# Nanobody variants against an ACB domain-containing protein

Target, an ACB domain-containing protein: MPSAEFEEKAKAVSNLKTRPDDDALLKLYGLYKQATVGDNNTDKPGMFDLKGKYKWQAWKDLEGTSQEDAEQQYIAFATELIEKDN

Starting nanobody, numbered sequentially rather than by antibody convention: QLQLVESGGGLVQAGGSLRLSCTASGRIDDGGWFRQGPGKEREFVASIDDIIGMKYYADSVKGRFTISRDNAKNTLYLQMNSLKSEDTAVYYCAKGRSTGFFSPKPEESDMDVWGKGTRVTVSS

Computed backbone of the complex, before any changes:
Amino acid sequence: MPSAEFEEKAKAVSNLKTRPDDDALLKLYGLYKQATVGDNNTDKPGMFDLKGKYKWQAWKDLEGTSQEDAEQQYIAFATELIEKDN
Amino acid sequence: QLQLVESGGGLVQAGGSLRLSCTASGRIDDGGWFRQGPGKEREFVASIDDIIGMKYYADSVKGRFTISRDNAKNTLYLQMNSLKSEDTAVYYCAKGRSTGFFSPKPEESDMDVWGKGTRVTVSS
């Protein structure tokens, strides 16, 4: 179950002034899914869903990370991005 | 095939507010609003991405319009405040291409499904 701090960071990163690069966005997405759902047990998207493939892989790469650890990693990374954004 | 239906348009006084809705028959990935004013080309208004929900706005609407999304209802919203006569237009909901890449300024060519539009008229 995600903490209030996790939810605050998720809201804050969706309102950043400067768009993070694609790798940062995918890392946020993967950690969010790993923290809220756990391991990615979904089928890989079809060949024409390129955005879906990147999102799926970012989440799948975190397989085995506990939900608690993923939440902590999310909070730390989101905080870093928020601090850079001024 | 995915279908998008806009609603909530109408006549409103300048300075007023209006909320547009776009209900989809399925999942909206990256979502956006565009508008076409009288005698003008269709222009970007706002978008929300399908990665972390990052929002982007045209300069002409920043601070006055807010895009949001309810994934449980497959619905995209545009809250329009402090409306001006220049906001008079047909507003279109659009879905971004699944094969596209992330873009901070979506263009019409980045969209593959469009609604038929809802008319907003701002009177003085």

All structures and binding outcomes here are computer predictions, not measurements.

## The binder loops facing target Leu25 and Lys51

The binder with Arg97Tyr and Thr99Leu is predicted to underperform the starting sequence, which remains the working design. Binder Arg97 makes a backbone hydrogen bond to target Lys51, while Thr99 only grazes target Phe48 and Leu50. The candidate cannot be placed reliably on the target, so its new contacts are unknown.

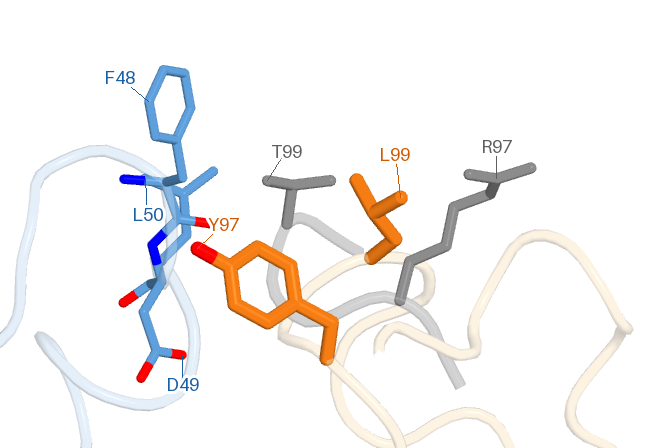
Arg97Tyr and Thr99Leu near target Phe48, Asp49 and Leu50, with old side chains gray, new ones orange and target residues blue. In every panel, a dashed line is a polar contact in that particular model; the text counts only contacts that most of the models share.

With Arg27Tyr, Ile51Val and Thr99Trp, predicted affinity falls sharply. Replacing binder Arg27 removes a positive charge near target Lys55, but valine shortens a side chain resting on target Leu25, and tryptophan adds bulk at a marginal contact. Either could outweigh any relief of repulsion.

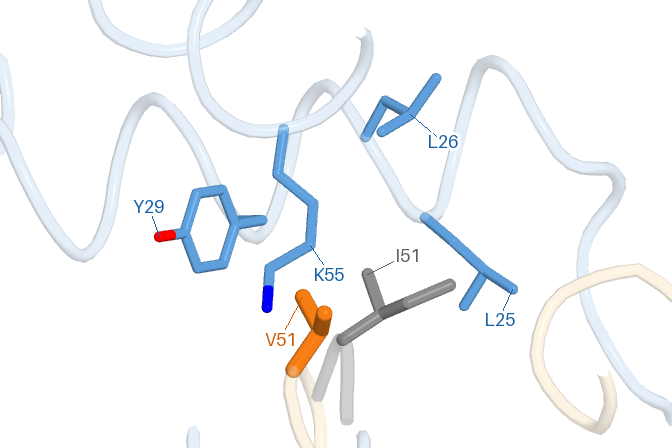
Ile51Val overlaid on the earlier pose, near target Leu25, Leu26 and Tyr29.

In the modelled complex, the Asp49Pro, Ile52Leu and Ser98Thr candidate binds far less favorably than the working design. Binder Ile52 nestles against target Val13, Leu25 and Leu28, and Ser98 shares a backbone-to-backbone hydrogen bond with target Lys51. Altered branching may disturb these contacts, or proline may distort the nearby backbone.

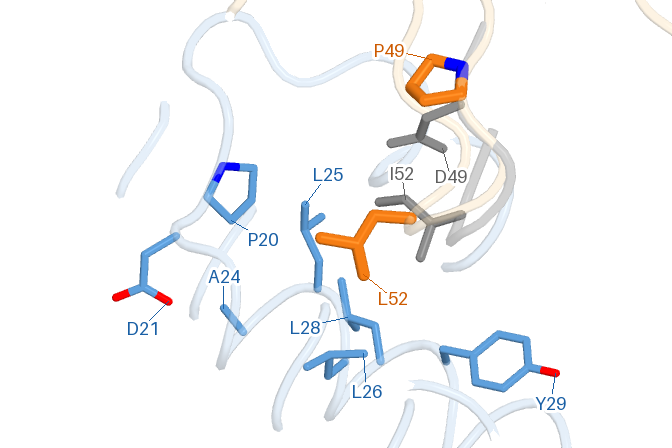
Ile52Leu and Asp49Pro overlaid on the earlier pose, near target Leu25 and Leu28.

For Arg27Trp with Phe102Tyr, the computed verdict is strongly detrimental. Binder Phe102 lies against target Asp22 and Lys51, where an added hydroxyl may fit poorly. Tryptophan could equally be too bulky near target Lys55.

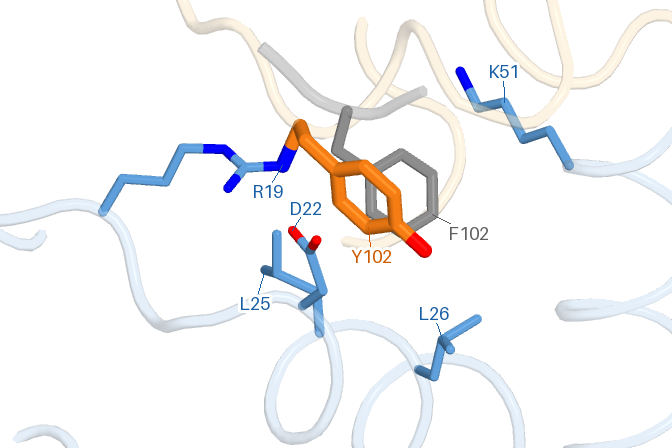
Phe102Tyr near target Arg19, Asp22 and Lys51.

In a word, the prediction for Asp30Gln, Lys55Gln and Thr99Leu is worse. Neutral glutamine cannot keep the salt bridge between binder Asp30 and target Lys51. That is a plausible cause, since the other two replaced residues touch the target only lightly.

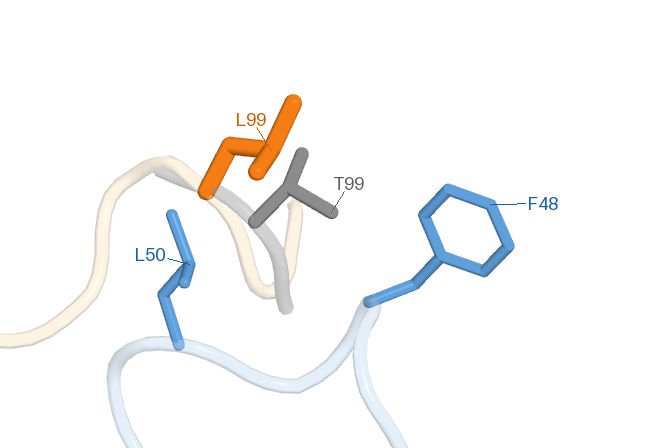
Thr99Leu overlaid on the earlier pose, near target Phe48 and Leu50.

## Target Arg19 and the adjoining helix

The binder with Lys55Glu, Phe102Leu and Ser103Thr is expected to bind more avidly than the working design, and takes its place. Binder Leu102 gives up the ring's packing against target Asp22 and Lys51 but makes a backbone hydrogen bond to target Arg19. Binder Glu55 merely brushes target Ser14, and Thr103 has no lasting contact. The loop may sit better with leucine, although no replacement is tested alone.

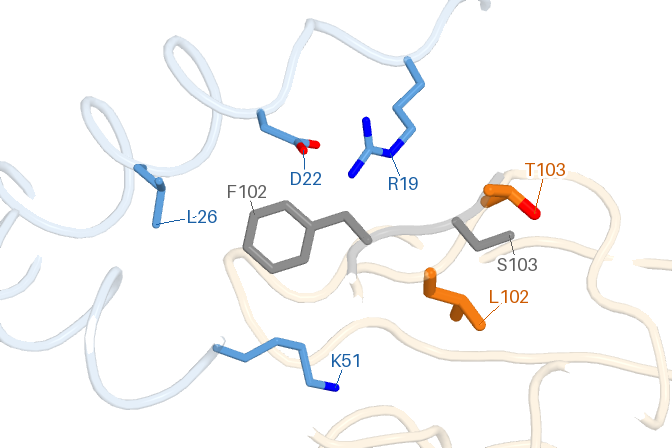
Phe102Leu and Ser103Thr near target Arg19, Asp22 and Lys51.

As a result of Met54Ser and Gly100Asp, computed affinity drops steeply. Binder Met54 lies across target Ser14, Arg19 and Pro20, a surface serine is probably too short to cover. Aspartate might complement the nearby target Lys51, but losing glycine may also restrict the binder loop's shape.

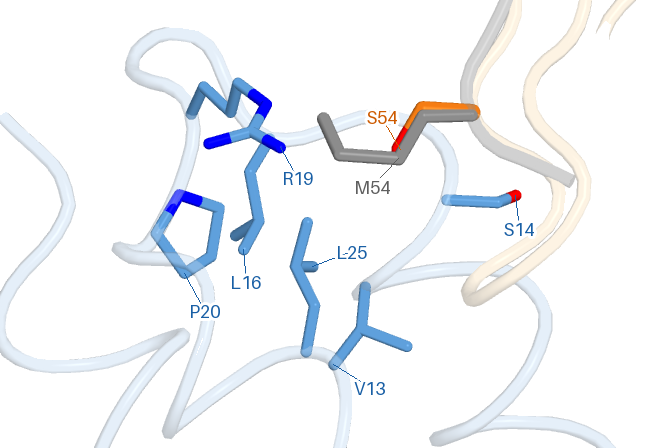
Met54Ser overlaid on the earlier pose, near target Ser14, Arg19 and Pro20.

Modelled with the target, the Tyr56Asn, Gly100Ile and Leu102Val candidate binds much less favorably than the working design. Binder Tyr56 and Gly100 make only glancing contacts, whereas Leu102 supplies the bond to target Arg19. Isoleucine and valine both branch close to the backbone and may strain the loop presenting that bond.

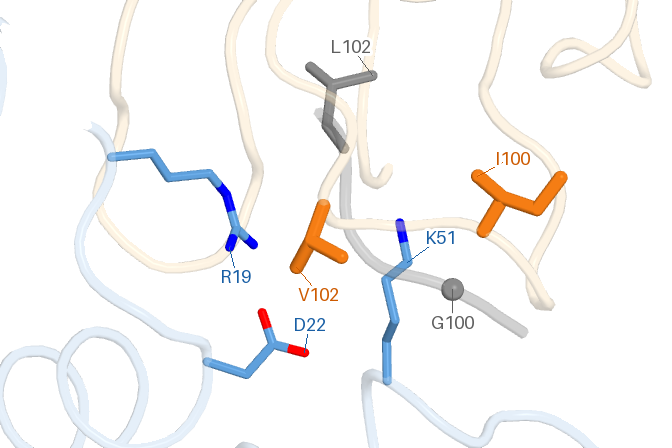
Leu102Val and Gly100Ile overlaid on the earlier pose, near target Arg19, Asp22 and Lys51.

The predicted effect of Ile51Phe, Gly100Ser and Phe101Ile is severely detrimental. Binder Ile51 rests on target Leu25 and Tyr29, and Phe101 contacts target Asp22, Leu26, Lys51 and Tyr54. Both positions stay hydrophobic, which suggests that shape matters, though the loss of glycine clouds this reading.

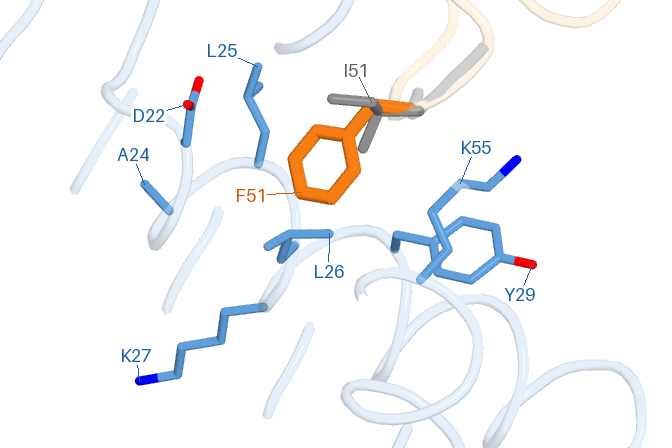
Ile51Phe overlaid on the earlier pose, near target Leu25, Leu26 and Tyr29.

Summed up briefly, Ile51Val, Tyr56His and Phe101Asp are predicted to be far worse. Aspartate removes the broad packing of binder Phe101 and would put a negative charge near target Asp22. Valine may also loosen the fit against target Leu25 and Tyr29, but no dependable structure shows either effect.

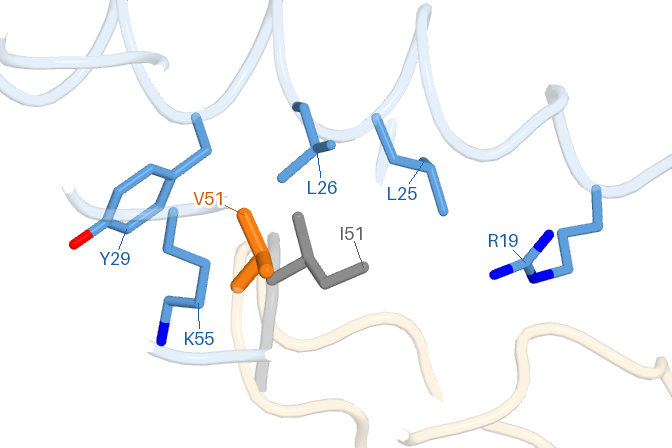
Ile51Val overlaid on the earlier pose, near target Arg19, Leu25 and Tyr29.

## The target segments around Asp49 and Leu16

The binder with Glu55Lys and Ser98Asn is predicted to outbind the working design, and both replacements carry forward. Binder Asn98 keeps serine's backbone bond with target Lys51 and adds one with target Leu50. It also packs against and hydrogen-bonds to target Asp49, a natural partner for an amide. Binder position 55 only skims target Ser14 with either charge, so the contacts point toward asparagine without isolating it.

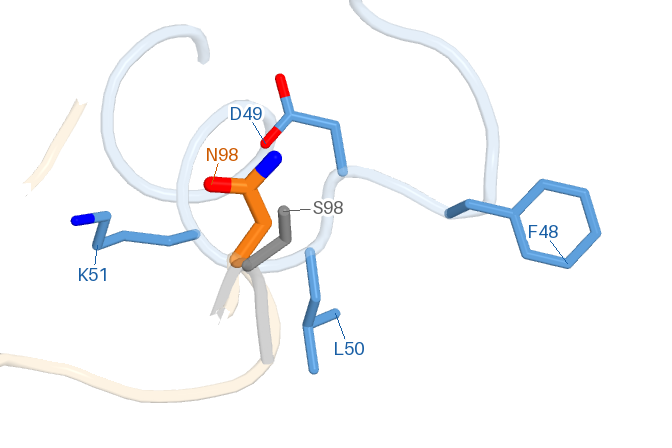
Ser98Asn near target Asp49, Leu50 and Lys51.

The Met54Tyr, Thr103Ser and Glu107Ser candidate is expected to bind more avidly, and becomes the working design. Binder Tyr54 retains methionine's packing against target Leu16, Arg19 and Pro20, extends it to target Ser14, and hydrogen-bonds to the backbone of target Leu16 and Arg19. A ring tipped with a hydroxyl plausibly suits a loop offering both packing surface and free backbone groups.

Neither new serine holds a steady contact, though indirect effects remain possible. Elsewhere, binder Lys55 gains a hydrogen bond to target Ser14, while binder Tyr56 loses its packing against target Arg19 and binder Asn98 its backbone bond with target Lys51.

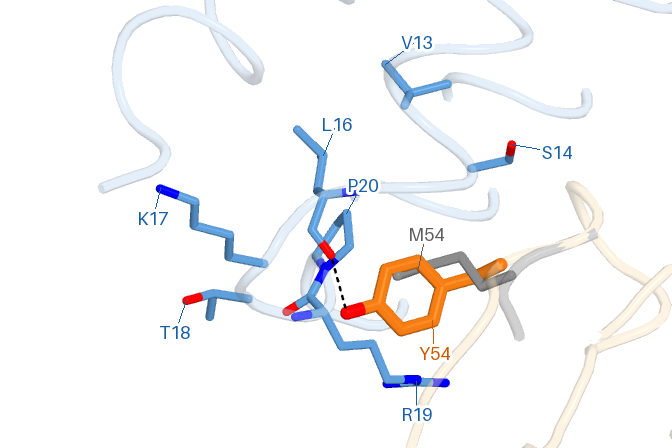
Met54Tyr near target Ser14, Leu16, Arg19 and Pro20.

## The hydrophobic patch and its rim

The binder with Ile52Thr, Gly53Ala and Leu102Val is predicted to fall far short of the working design. Threonine would bring a polar group to target Val13, Leu25 and Leu28, where isoleucine provides nonpolar packing. Alanine may also crowd target Ser14, and valine may disturb the backbone bond to target Arg19.

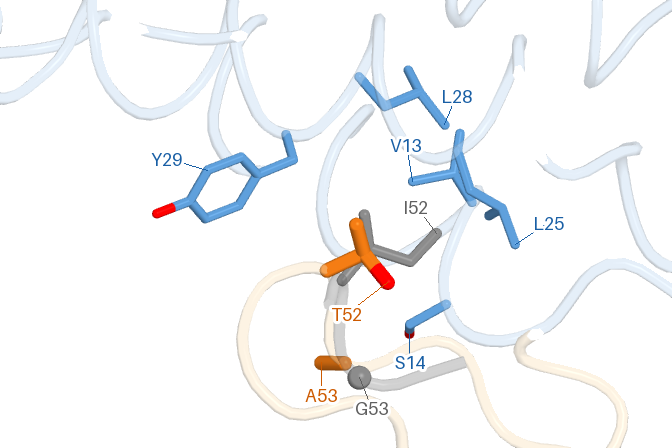
Ile52Thr and Gly53Ala near target Val13, Ser14, Leu25 and Leu28.

Following Tyr54Arg, Leu102Pro and Pro104Leu, modelled affinity decreases greatly. All three original binder residues engage target Arg19, through packing, hydrogen bonding or both. The new arginine would place a like charge beside it, and relocating the proline probably reshapes the binder loop.

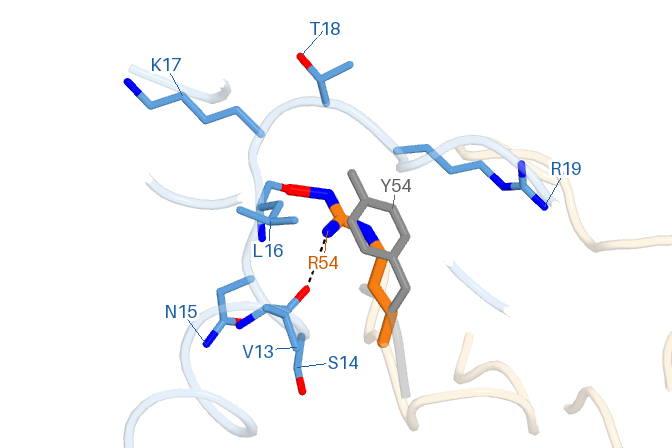
Tyr54Arg near target Ser14, Leu16 and Arg19.

In the computed complex, the Asp49Glu, Asn98Asp and Leu102Phe candidate binds about as favorably as the working design, which is retained. Binder Asp49 only grazes target Leu25, whereas the longer glutamate forms a salt bridge with target Arg19. Binder position 98 is peripheral before and after, and Phe102 keeps the backbone bond to target Arg19, so that bond does not require leucine.

Other contacts shift in ways that may cancel out. Binder Ile51 trades packing against target Lys51 for target Leu26 and Lys55, and binder Arg97 gains a backbone bond to target Lys51. Binder Asp50 loses both its salt bridge with target Lys51 and its backbone bond to target Lys55.

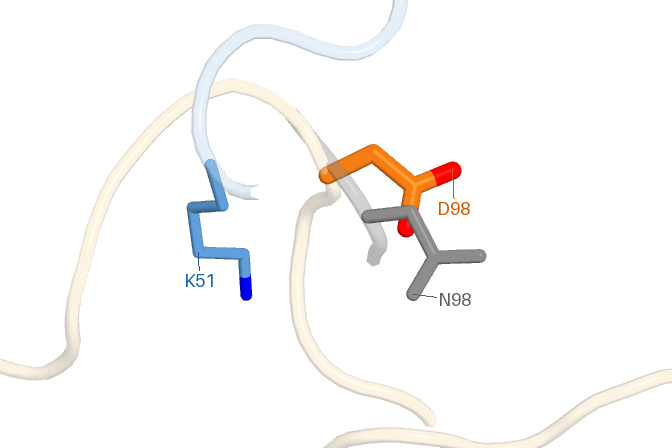
Asn98Asp near target Lys51.

For Ile52Trp with Gly53Leu, the predicted verdict is highly detrimental, and neither is kept. Tryptophan is probably too large for isoleucine's place against target Val13, Leu25 and Leu28. Leucine adds further bulk where glycine passes close to target Ser14.

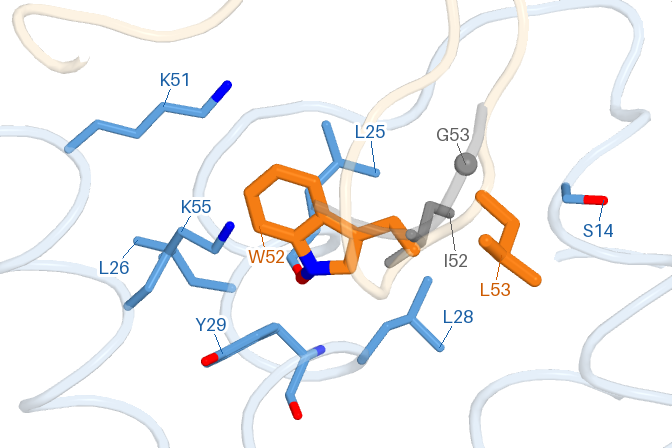
Ile52Trp and Gly53Leu near target Ser14, Leu25 and Leu28.

## The interface as a whole

The best design carries Met54Tyr, Ser98Asn, Phe102Leu and Glu107Ser, with binder positions 55 and 103 back at their starting residues. It is predicted to bind far better than the start, and its interface is modelled with confidence.

Final sequence: QLQLVESGGGLVQAGGSLRLSCTASGRIDDGGWFRQGPGKEREFVASIDDIIGYKYYADSVKGRFTISRDNAKNTLYLQMNSLKSEDTAVYYCAKGRNTGFLSPKPSESDMDVWGKGTRVTVSS

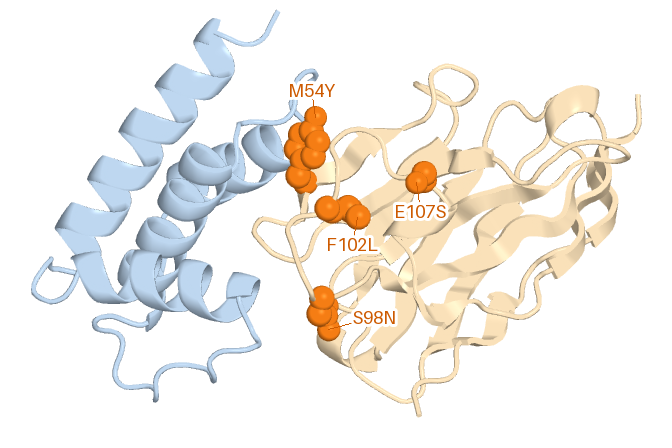
The final complex, with the target pale blue, the binder pale orange and side chains that differ from the start as orange spheres.

The predictions favor a closely fitted hydrophobic center on the binder: Ile51 against target Leu25, Tyr29 and Lys51, Ile52 against target Val13, Leu25 and Leu28, and Phe101 against target Asp22, Leu26, Lys51 and Tyr54. Along the target stretch from Ser14 to Pro20, they favor a hydrogen-bonding aromatic at binder position 54, supported by binder Lys55, Pro104 and a backbone bond from leucine or phenylalanine at 102. Acidic binder residues at 30 and 50 pair with target Lys51. Binder Asn98 arrives with a predicted gain, but its contacts later fade.

The predictions argue against resizing binder Ile51, reshaping Ile52 or making it polar, and removing the ring at 101 or the charge at 30. They also disfavor serine or arginine at binder position 54, valine, proline or tyrosine at 102, and replacement of Gly53 or Gly100. Each caution rests on combined replacements with no reliable bound structure, so none is established for a single position.